The target is a bacterial protein containing a nucleotidyltransferase domain.

Target sequence: MIGNEKIKIIKKILVGAFSPYLIYIFGSAVKNRDRGESDIDIAILTDRRVDEYELFILSQKLADILKKEVDLIDLNKASTVFKIQIIKTGKLIYNSNNLKKMYFQMRTMKDYAILNEERQEVIDKIKSRGARI

Its site is largely helical, with greasy methionines, isoleucines and tyrosines set among charged side chains. The binder is a 94-residue miniprotein with three helices.

Starting binder: KKKSEEERKKKAKKVIEFLLKIFIQNERDDDGGDNAATRRAWSKILDVLDAAPENNKTAKEVIREMDELEEEFEEAIEEQEEEDEEDEEEEERQ

Predicted structure:
Amino acid sequence: MIGNEKIKIIKKILVGAFSPYLIYIFGSAVKNRDRGESDIDIAILTDRRVDEYELFILSQKLADILKKEVDLIDLNKASTVFKIQIIKTGKLIYNSNNLKKMYFQMRTMKDYAILNEERQEVIDKIKSRGARI
Amino acid sequence: KKKSEEERKKKAKKVIEFLLKIFIQNERDDDGGDNAATRRAWSKILDVLDAAPENNKTAKEVIREMDELEEEFEEAIEEQEEEDEEDEEEEERQ
Repeated sequence: MIGNEKIKIIKKILVGAFSPYLIYIFGSAVKNRDRGESDIDIAILTDRRVDEYELFILSQKLADILKKEVDLIDLNKASTVFKIQIIKTGKLIYNSNNLKKMYFQMRTMKDYAILNEERQEVIDKIKSRGARI
Repeated sequence: KKKSEEERKKKAKKVIEFLLKIFIQNERDDDGGDNAATRRAWSKILDVLDAAPENNKTAKEVIREMDELEEEFEEAIEEQEEEDEEDEEEEERQ
């Protein structure tokens, strides 16, 4: 489990850089692996543009401060399946706008339902062509 | 066949409406949003969506219900942003 002091550092740096309204930690950092060698996986949601190079540079700054590898992800660019995993298993460590959080969760679920509908159309086309499954 | 399919559609809709109400209630009552009941509600909705292909009509109903709720959230967010802008203007004047 990541400690409260590291959580405070993560929140301060990320809020200052990208003004996110949601910050999640996920992966092994949430499951409290005792080895202390686990990467820290962080996801942010913000209305600002996120430059991938800037995001990478900030992840390296966090890694140096926290003495752990840091993977920093922009949820706006993540896949629907990945967003579902974050909502299901991630730990929300920062929330500055509960309405936008609820909208994000609702939108992600809607997008996932659309994916399931599209998957069914593909399966139906395969069966109608006589393709083996 | 048609009757059985419509009965499944009604049951699935009621389950989704119930889980969505639980989801929204728990989010409003919990500041952290790290709520086990909310995560269980999400998992149940996902299980319904992941069910076998016969649930394709269920996915369409989920999408329709979420379109309506999405509009409500968009309006609420817009009102929140208007209030925030008014507060910023007052601070600039002072």

All structures and binding effects described here are predicted by computation, and none is measured. Each step mutates the best binder so far, the incumbent, and is compared with it.

## Position 53

What does P53Y do in helix 2? It is predicted to be strongly beneficial and becomes the incumbent. Pro53 only grazes target Gln120, and the tyrosine makes no lasting contact. The gains lie in helix 1, where binder Arg8 meets target Gln120 and binder Phe18 settles against target Ile84 and Lys88. Proline strains a helix, so removing it may let the binder sit differently.

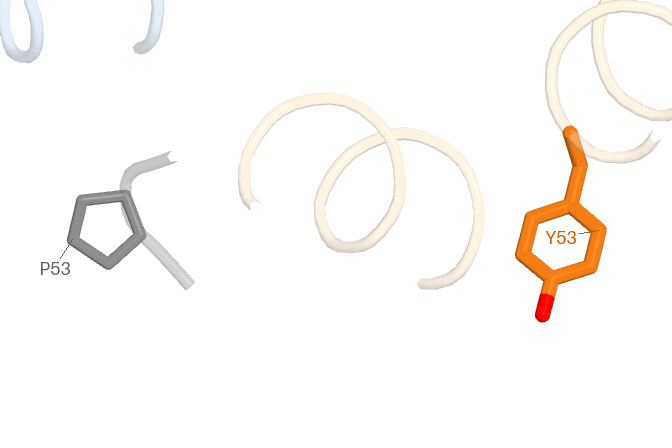
P53Y, with the old binder laid onto the new pose and no target residue near enough to draw; close-ups show old side chains in gray, new ones in orange and target residues in blue. Throughout, dashed lines are the polar contacts of just the one model drawn; the text follows the consensus of the predictions, so the two can differ.

## Positions 49 and 74

How do L49A in helix 2 and E74A in helix 3 fare? The pair comes out far behind in the prediction and is dropped. Leu49 rests on target Met109, and Glu74 lies against target Tyr103 and hydrogen-bonds to it. Neither alanine reaches its partner, and binder Phe18 loses target Ile84 and Tyr112. Lost packing is a plausible cause, though the mutations cannot be separated.

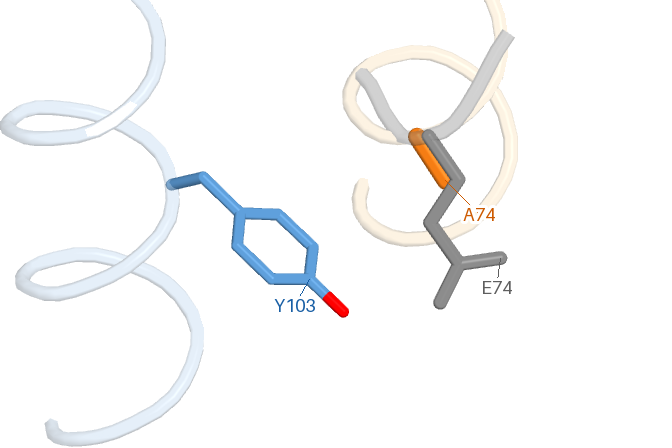
E74A beside target Tyr103.

## Position 18

What happens with F18T in helix 1? It is predicted to be deleterious, so Phe18 stays. The ring covers target Ile84, Lys88 and Tyr112, while the small, polar threonine holds none of them. This patch appears to want a broad hydrophobic side chain.

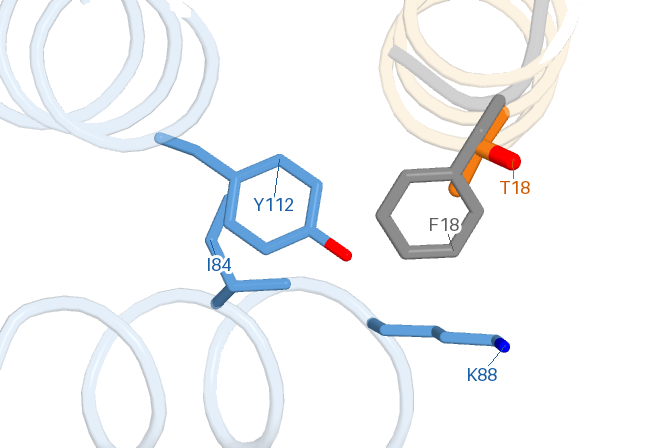
F18T with target Ile84, Lys88 and Tyr112.

## Positions 22 and 32

What comes of I22L in helix 1 with G32I in the following loop? The calculation favors the pair, and both are carried forward. Leu22 lies against target Ile87 and Lys88, as the isoleucine does. Ile32 reaches target Met102, where glycine offers nothing, and binder Asn26 and Glu27 add contacts with target Lys101. A better seated loop may explain the gain, but neither mutation is tested alone.

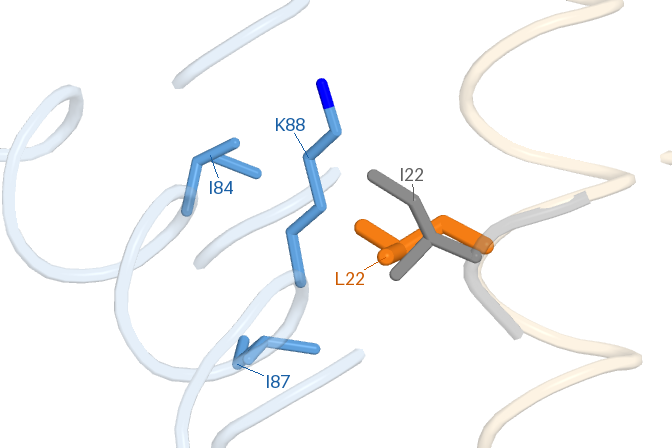
I22L with target Ile84, Ile87 and Lys88.

## Positions 19, 73 and 81

How does the binder take L19V in helix 1 with F73L and E81Q in helix 3? The trio underperforms badly in silico and is discarded. Val19 still touches target Met109. Leu73 keeps the phenylalanine's contacts with target Met102, Tyr103 and Met106 but not Leu99. Gln81 removes a like-charge pairing with target Asp47, yet also gives up the salt bridge to target Lys100. Binder Leu49 slips off target Met109 too, so no single cause stands out.

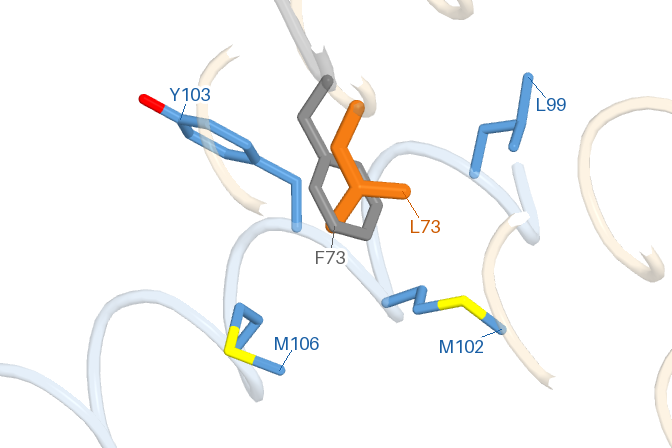
F73L with target Leu99, Met102, Tyr103 and Met106.

## Positions 27 and 31

What follows from the loop mutations E27Q and D31S? Together they are predicted to be harmful, and the incumbent stands. Gln27 keeps target Met102 and the hydrogen bond to target Gln105, but loses the glutamate's packing and salt bridge with target Lys101. Position 31 only brushes target Asn98 either way. Letting go of that lysine may be the cost.

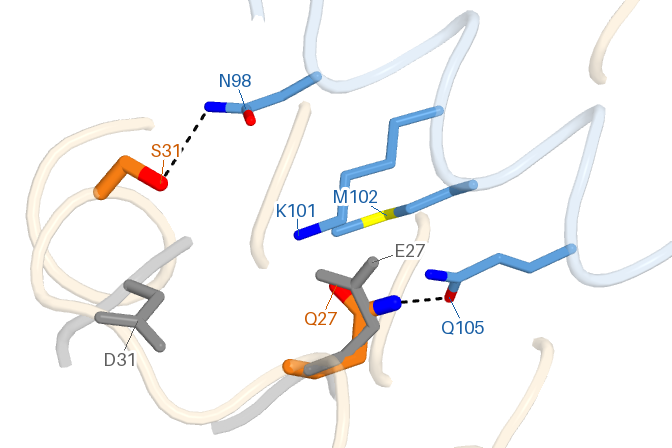
E27Q and D31S with target Asn98, Lys101, Met102 and Gln105.

## Positions 74 and 76

What is the effect of E74I and A76I in helix 3? The pair is predicted to be neutral and is not kept. Ile74 still leans on target Tyr103, without the hydrogen bond. Ile76 meets target Leu99 more fully than alanine does, while binder Phe73 loses that same residue. Either gains and losses cancel, or the hydrogen bond matters little.

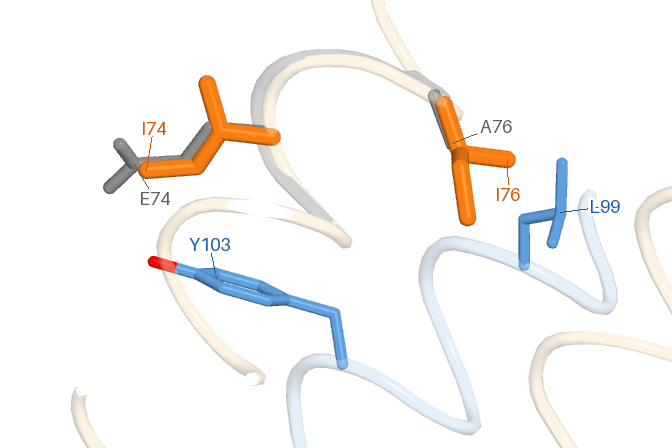
E74I and A76I with target Leu99 and Tyr103.

## Positions 59 and 73

Where do A59Q and F73M leave helix 3? They come out ahead in the prediction and join the incumbent. Ala59 sits against target Glu117, whereas Gln59 only skims target Ala113, Asn116 and Glu117. Met73 keeps target Met102 and Tyr103 but releases Leu99 and Met106. These thinner contacts do not explain the gain. It may arise elsewhere, as binder Lys60 meets target Glu117 and binder Ile32 forms a backbone hydrogen bond to target Asn98.

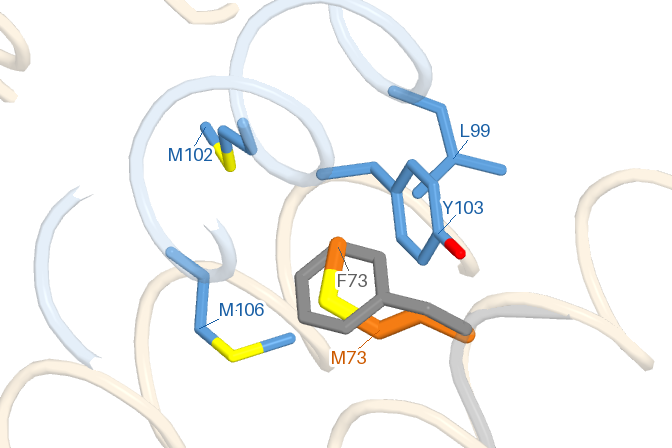
F73M with target Leu99, Met102, Tyr103 and Met106.

## Positions 19 and 76

How does L19F in helix 1 do alongside A76L in helix 3? The calculation disfavors the pair, and neither is retained. Phe19 keeps the leucine's contact with target Met109 and adds Ile84, but binder Phe18 loses target Ile84 and Tyr112. Leu76, like alanine, hardly reaches target Leu99. The new ring may be crowding its neighbor.

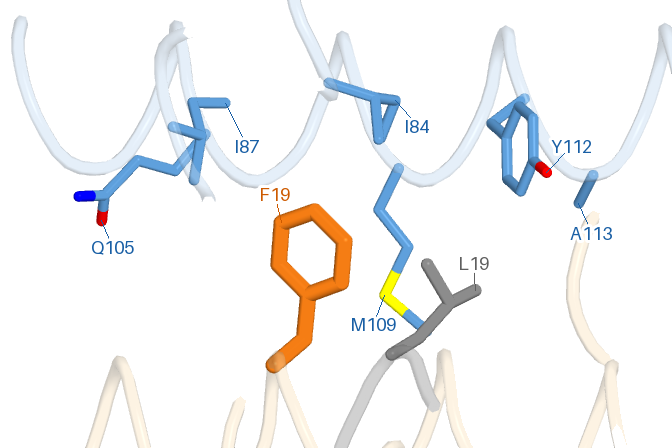
L19F with target residues including Ile84, Met109 and Tyr112.

## Position 19

And L19F by itself? It is predicted to be strongly deleterious, so Leu19 remains. Again Phe19 takes up target Ile84, and binder Phe18 shifts from target Ile84 and Tyr112 toward Ile87. The mutation suffices to do harm, probably by displacing a useful ring. The contacts do not show why the loss is milder with A76L.

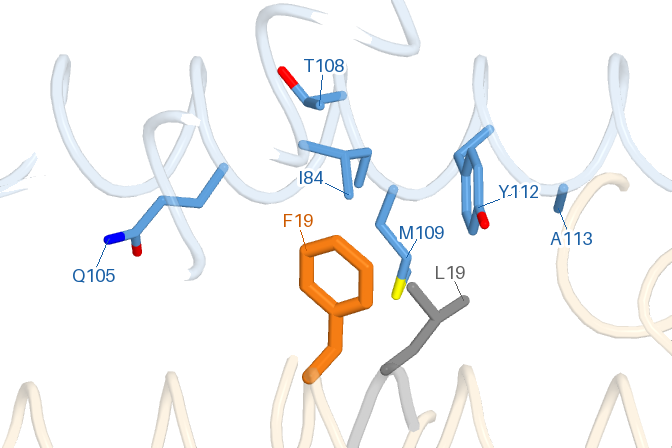
L19F alone, with target residues including Ile84, Met109 and Tyr112.

## Position 2

What does K2P do near the amino terminus? The prediction is essentially unchanged, and the incumbent stays. Neither lysine nor proline engages the target from this loop, which fits the lack of effect.

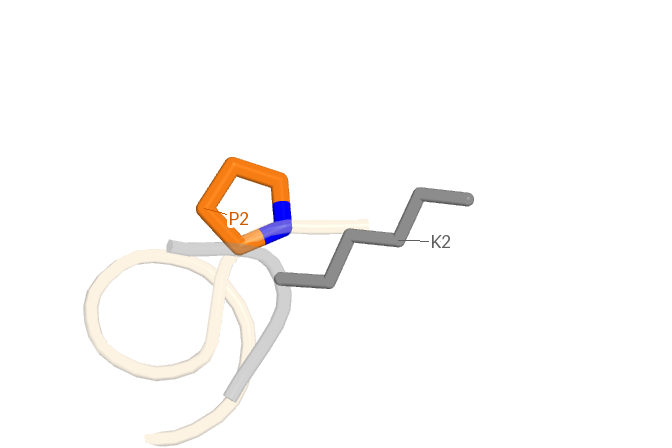
K2P, with no target residue near enough to draw.

## Position 3

What about K3L, next door? It is predicted to be harmless but no improvement, and is set aside. Leu3 reaches target Gln120, where lysine has no stable partner. A greasy contact with a polar residue at the rim seems to be worth little.

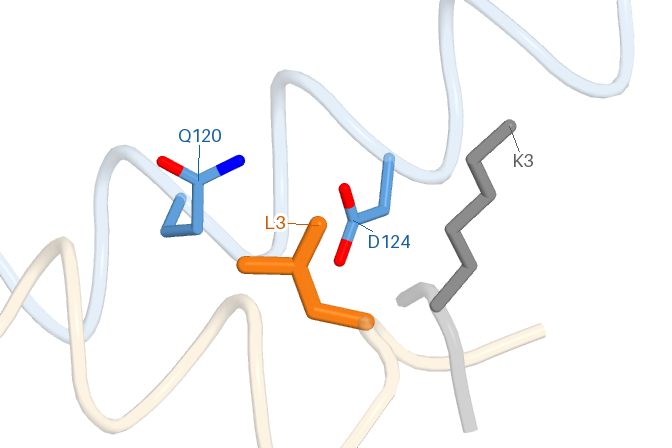
K3L with target Gln120 and Asp124, the old binder laid onto the new pose.

## Positions 23 and 27

How do F23Y in helix 1 and E27Y in the loop perform? They underperform in silico and are dropped. Tyr23 lies on target Met109 as phenylalanine does. Tyr27 keeps only target Met102, giving up the glutamate's links to Lys101 and Gln105. Those lost polar contacts are a likely cause, although the added hydroxyl at 23 could contribute.

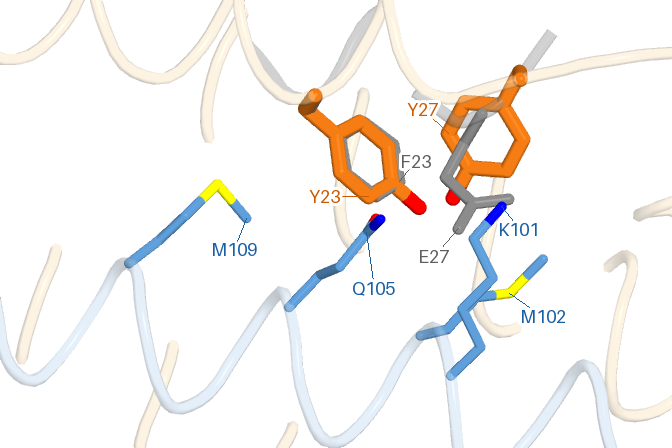
E27Y and F23Y with target Lys101, Met102, Gln105 and Met109.

## Positions 23 and 77

What results from F23V in helix 1 and I77M in helix 3? The pair is heavily disfavored by the calculation and goes no further. Both positions keep their target partners: Met109 for 23, and Leu99, Lys100 and Tyr103 for 77. However, binder Glu27 loses target Gln105, and binder Ile32 loses target Met102. The smaller valine may support the loop poorly, but I77M cannot be cleared.

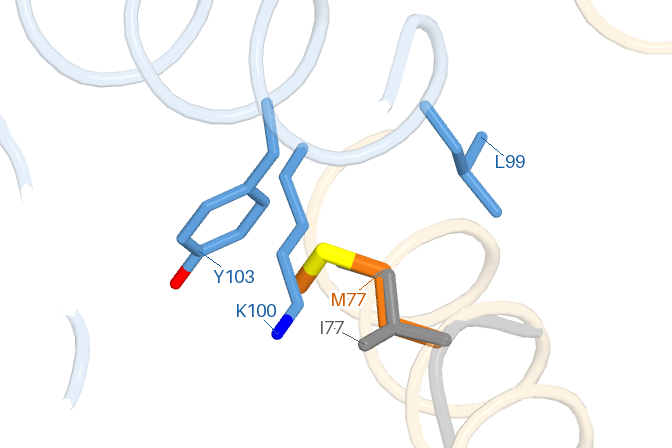
I77M with target Leu99, Lys100 and Tyr103.

## Position 26

What does N26T change in helix 1? Its predicted effect is neutral, and Asn26 stays. Threonine trades a hydrogen bond to the backbone of target Ile87 for packing on that residue and a hydrogen bond to target Gln105. The binder's backbone bond to target Lys101 survives, and the exchange looks even.

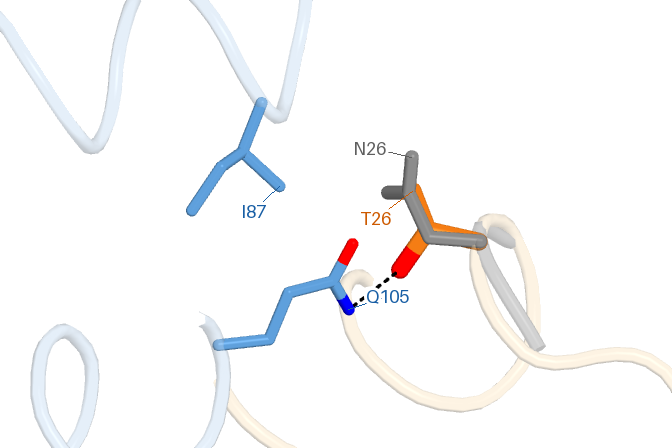
N26T with target Ile87 and Gln105.

## Positions 27, 34 and 49

How do the loop mutations E27N and D34M combine with L49F in helix 2? They finish level with the incumbent in the prediction and are not adopted. Asn27 replaces the salt bridge to target Lys101 with a hydrogen bond and keeps target Gln105 and Met102. Met34 reaches Met102, which aspartate does not, as binder Ile32 leaves it. Phe49 covers target Met109 as leucine does. Each role appears to remain filled.

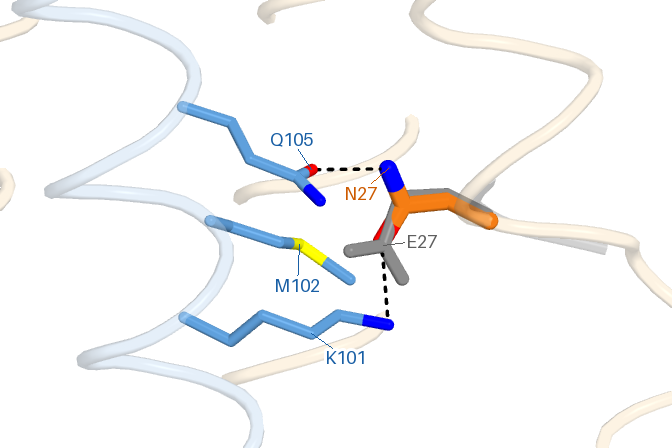
E27N with target Lys101, Met102 and Gln105.

## Positions 26 and 60

What do N26R in helix 1 and K60R in helix 3 bring? The calculation finds no real difference, so neither is kept. Arg26 holds the backbone of target Ile87 and adds that of Gly90, but the bond to target Lys101 goes. Arg60 adds salt bridges to target Glu117 and Glu121. Such exposed pairs compete with water, and binder Phe18 loses target Lys88, which may explain the tie.

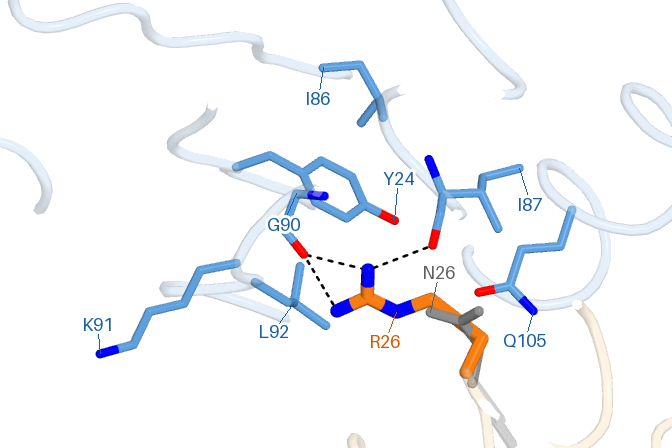
N26R with target residues including Ile87 and Gly90.

## Positions 3, 27 and 59

What happens when K3L and E27N, both in loops, join Q59M in helix 3? The set is predicted to be helpful and becomes the incumbent. Leu3 only grazes the target, and Asn27 again hydrogen-bonds to target Lys101 and Gln105. Met59 lies against target Ala113 and Glu117, which glutamine merely skims. K3L is neutral alone and E27N is neutral in other company, so methionine's closer fit is a reasonable but unproven explanation.

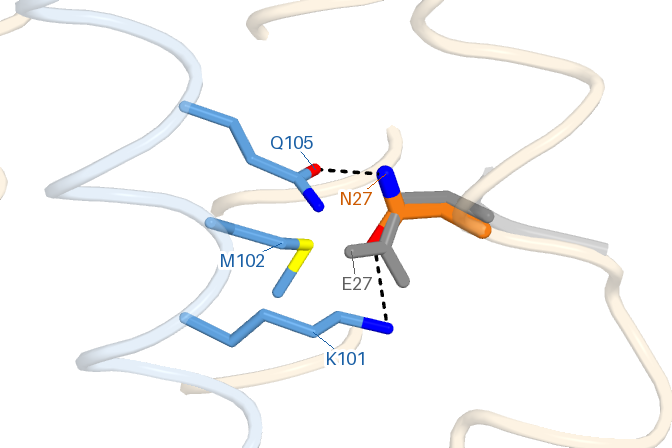
E27N with target Lys101, Met102 and Gln105.

## What the target wants

This incumbent is the best design overall, far ahead of the start in the prediction and with a confidently modelled interface. It carries K3L, I22L, E27N, G32I, P53Y, A59M and F73M.

Final binder: KKLSEEERKKKAKKVIEFLLKLFIQNNRDDDIGDNAATRRAWSKILDVLDAAYENNKTMKEVIREMDELEEEMEEAIEEQEEEDEEDEEEEERQ

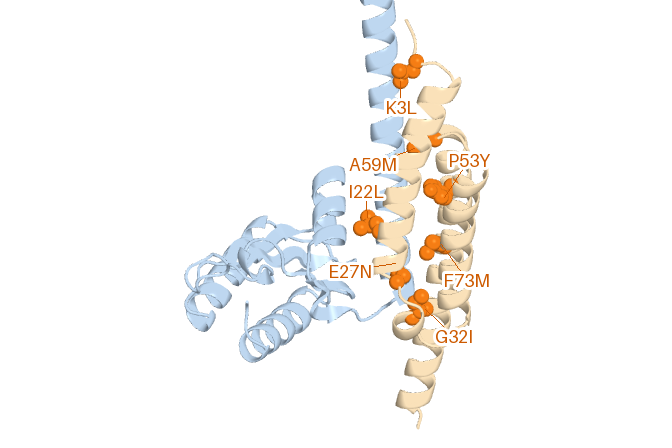
The final complex, with the target pale blue, the binder pale orange and side chains that differ from the start as orange spheres.

The predictions favor a broad hydrophobic face. Binder Phe18 and Leu22 cover the target patch around Ile84, Ile87, Lys88 and Tyr112, and binder Leu19, Phe23 and Leu49 surround target Met109. In helix 3, binder Met59 and Ile63 meet target Ala113, Met66 spans target Met106 and Met109, and Met73 and Ile77 lie against target Tyr103. Position 53 does better as tyrosine than proline, even without a lasting target contact.

Polar contacts border this face. Position 27 appears to need a side chain that bonds to both target Lys101 and Gln105, as glutamate and asparagine do. Binder Asp67 and Glu70 pair with target Lys110, and Glu81 with target Lys100, though none is tested alone.

The predictions argue against a small polar residue at 18 or phenylalanine at 19 and, less certainly, against shrinking 23 or 49 or losing the link from 27 to target Lys101. Extra contacts at the rim offer little predicted gain on their own.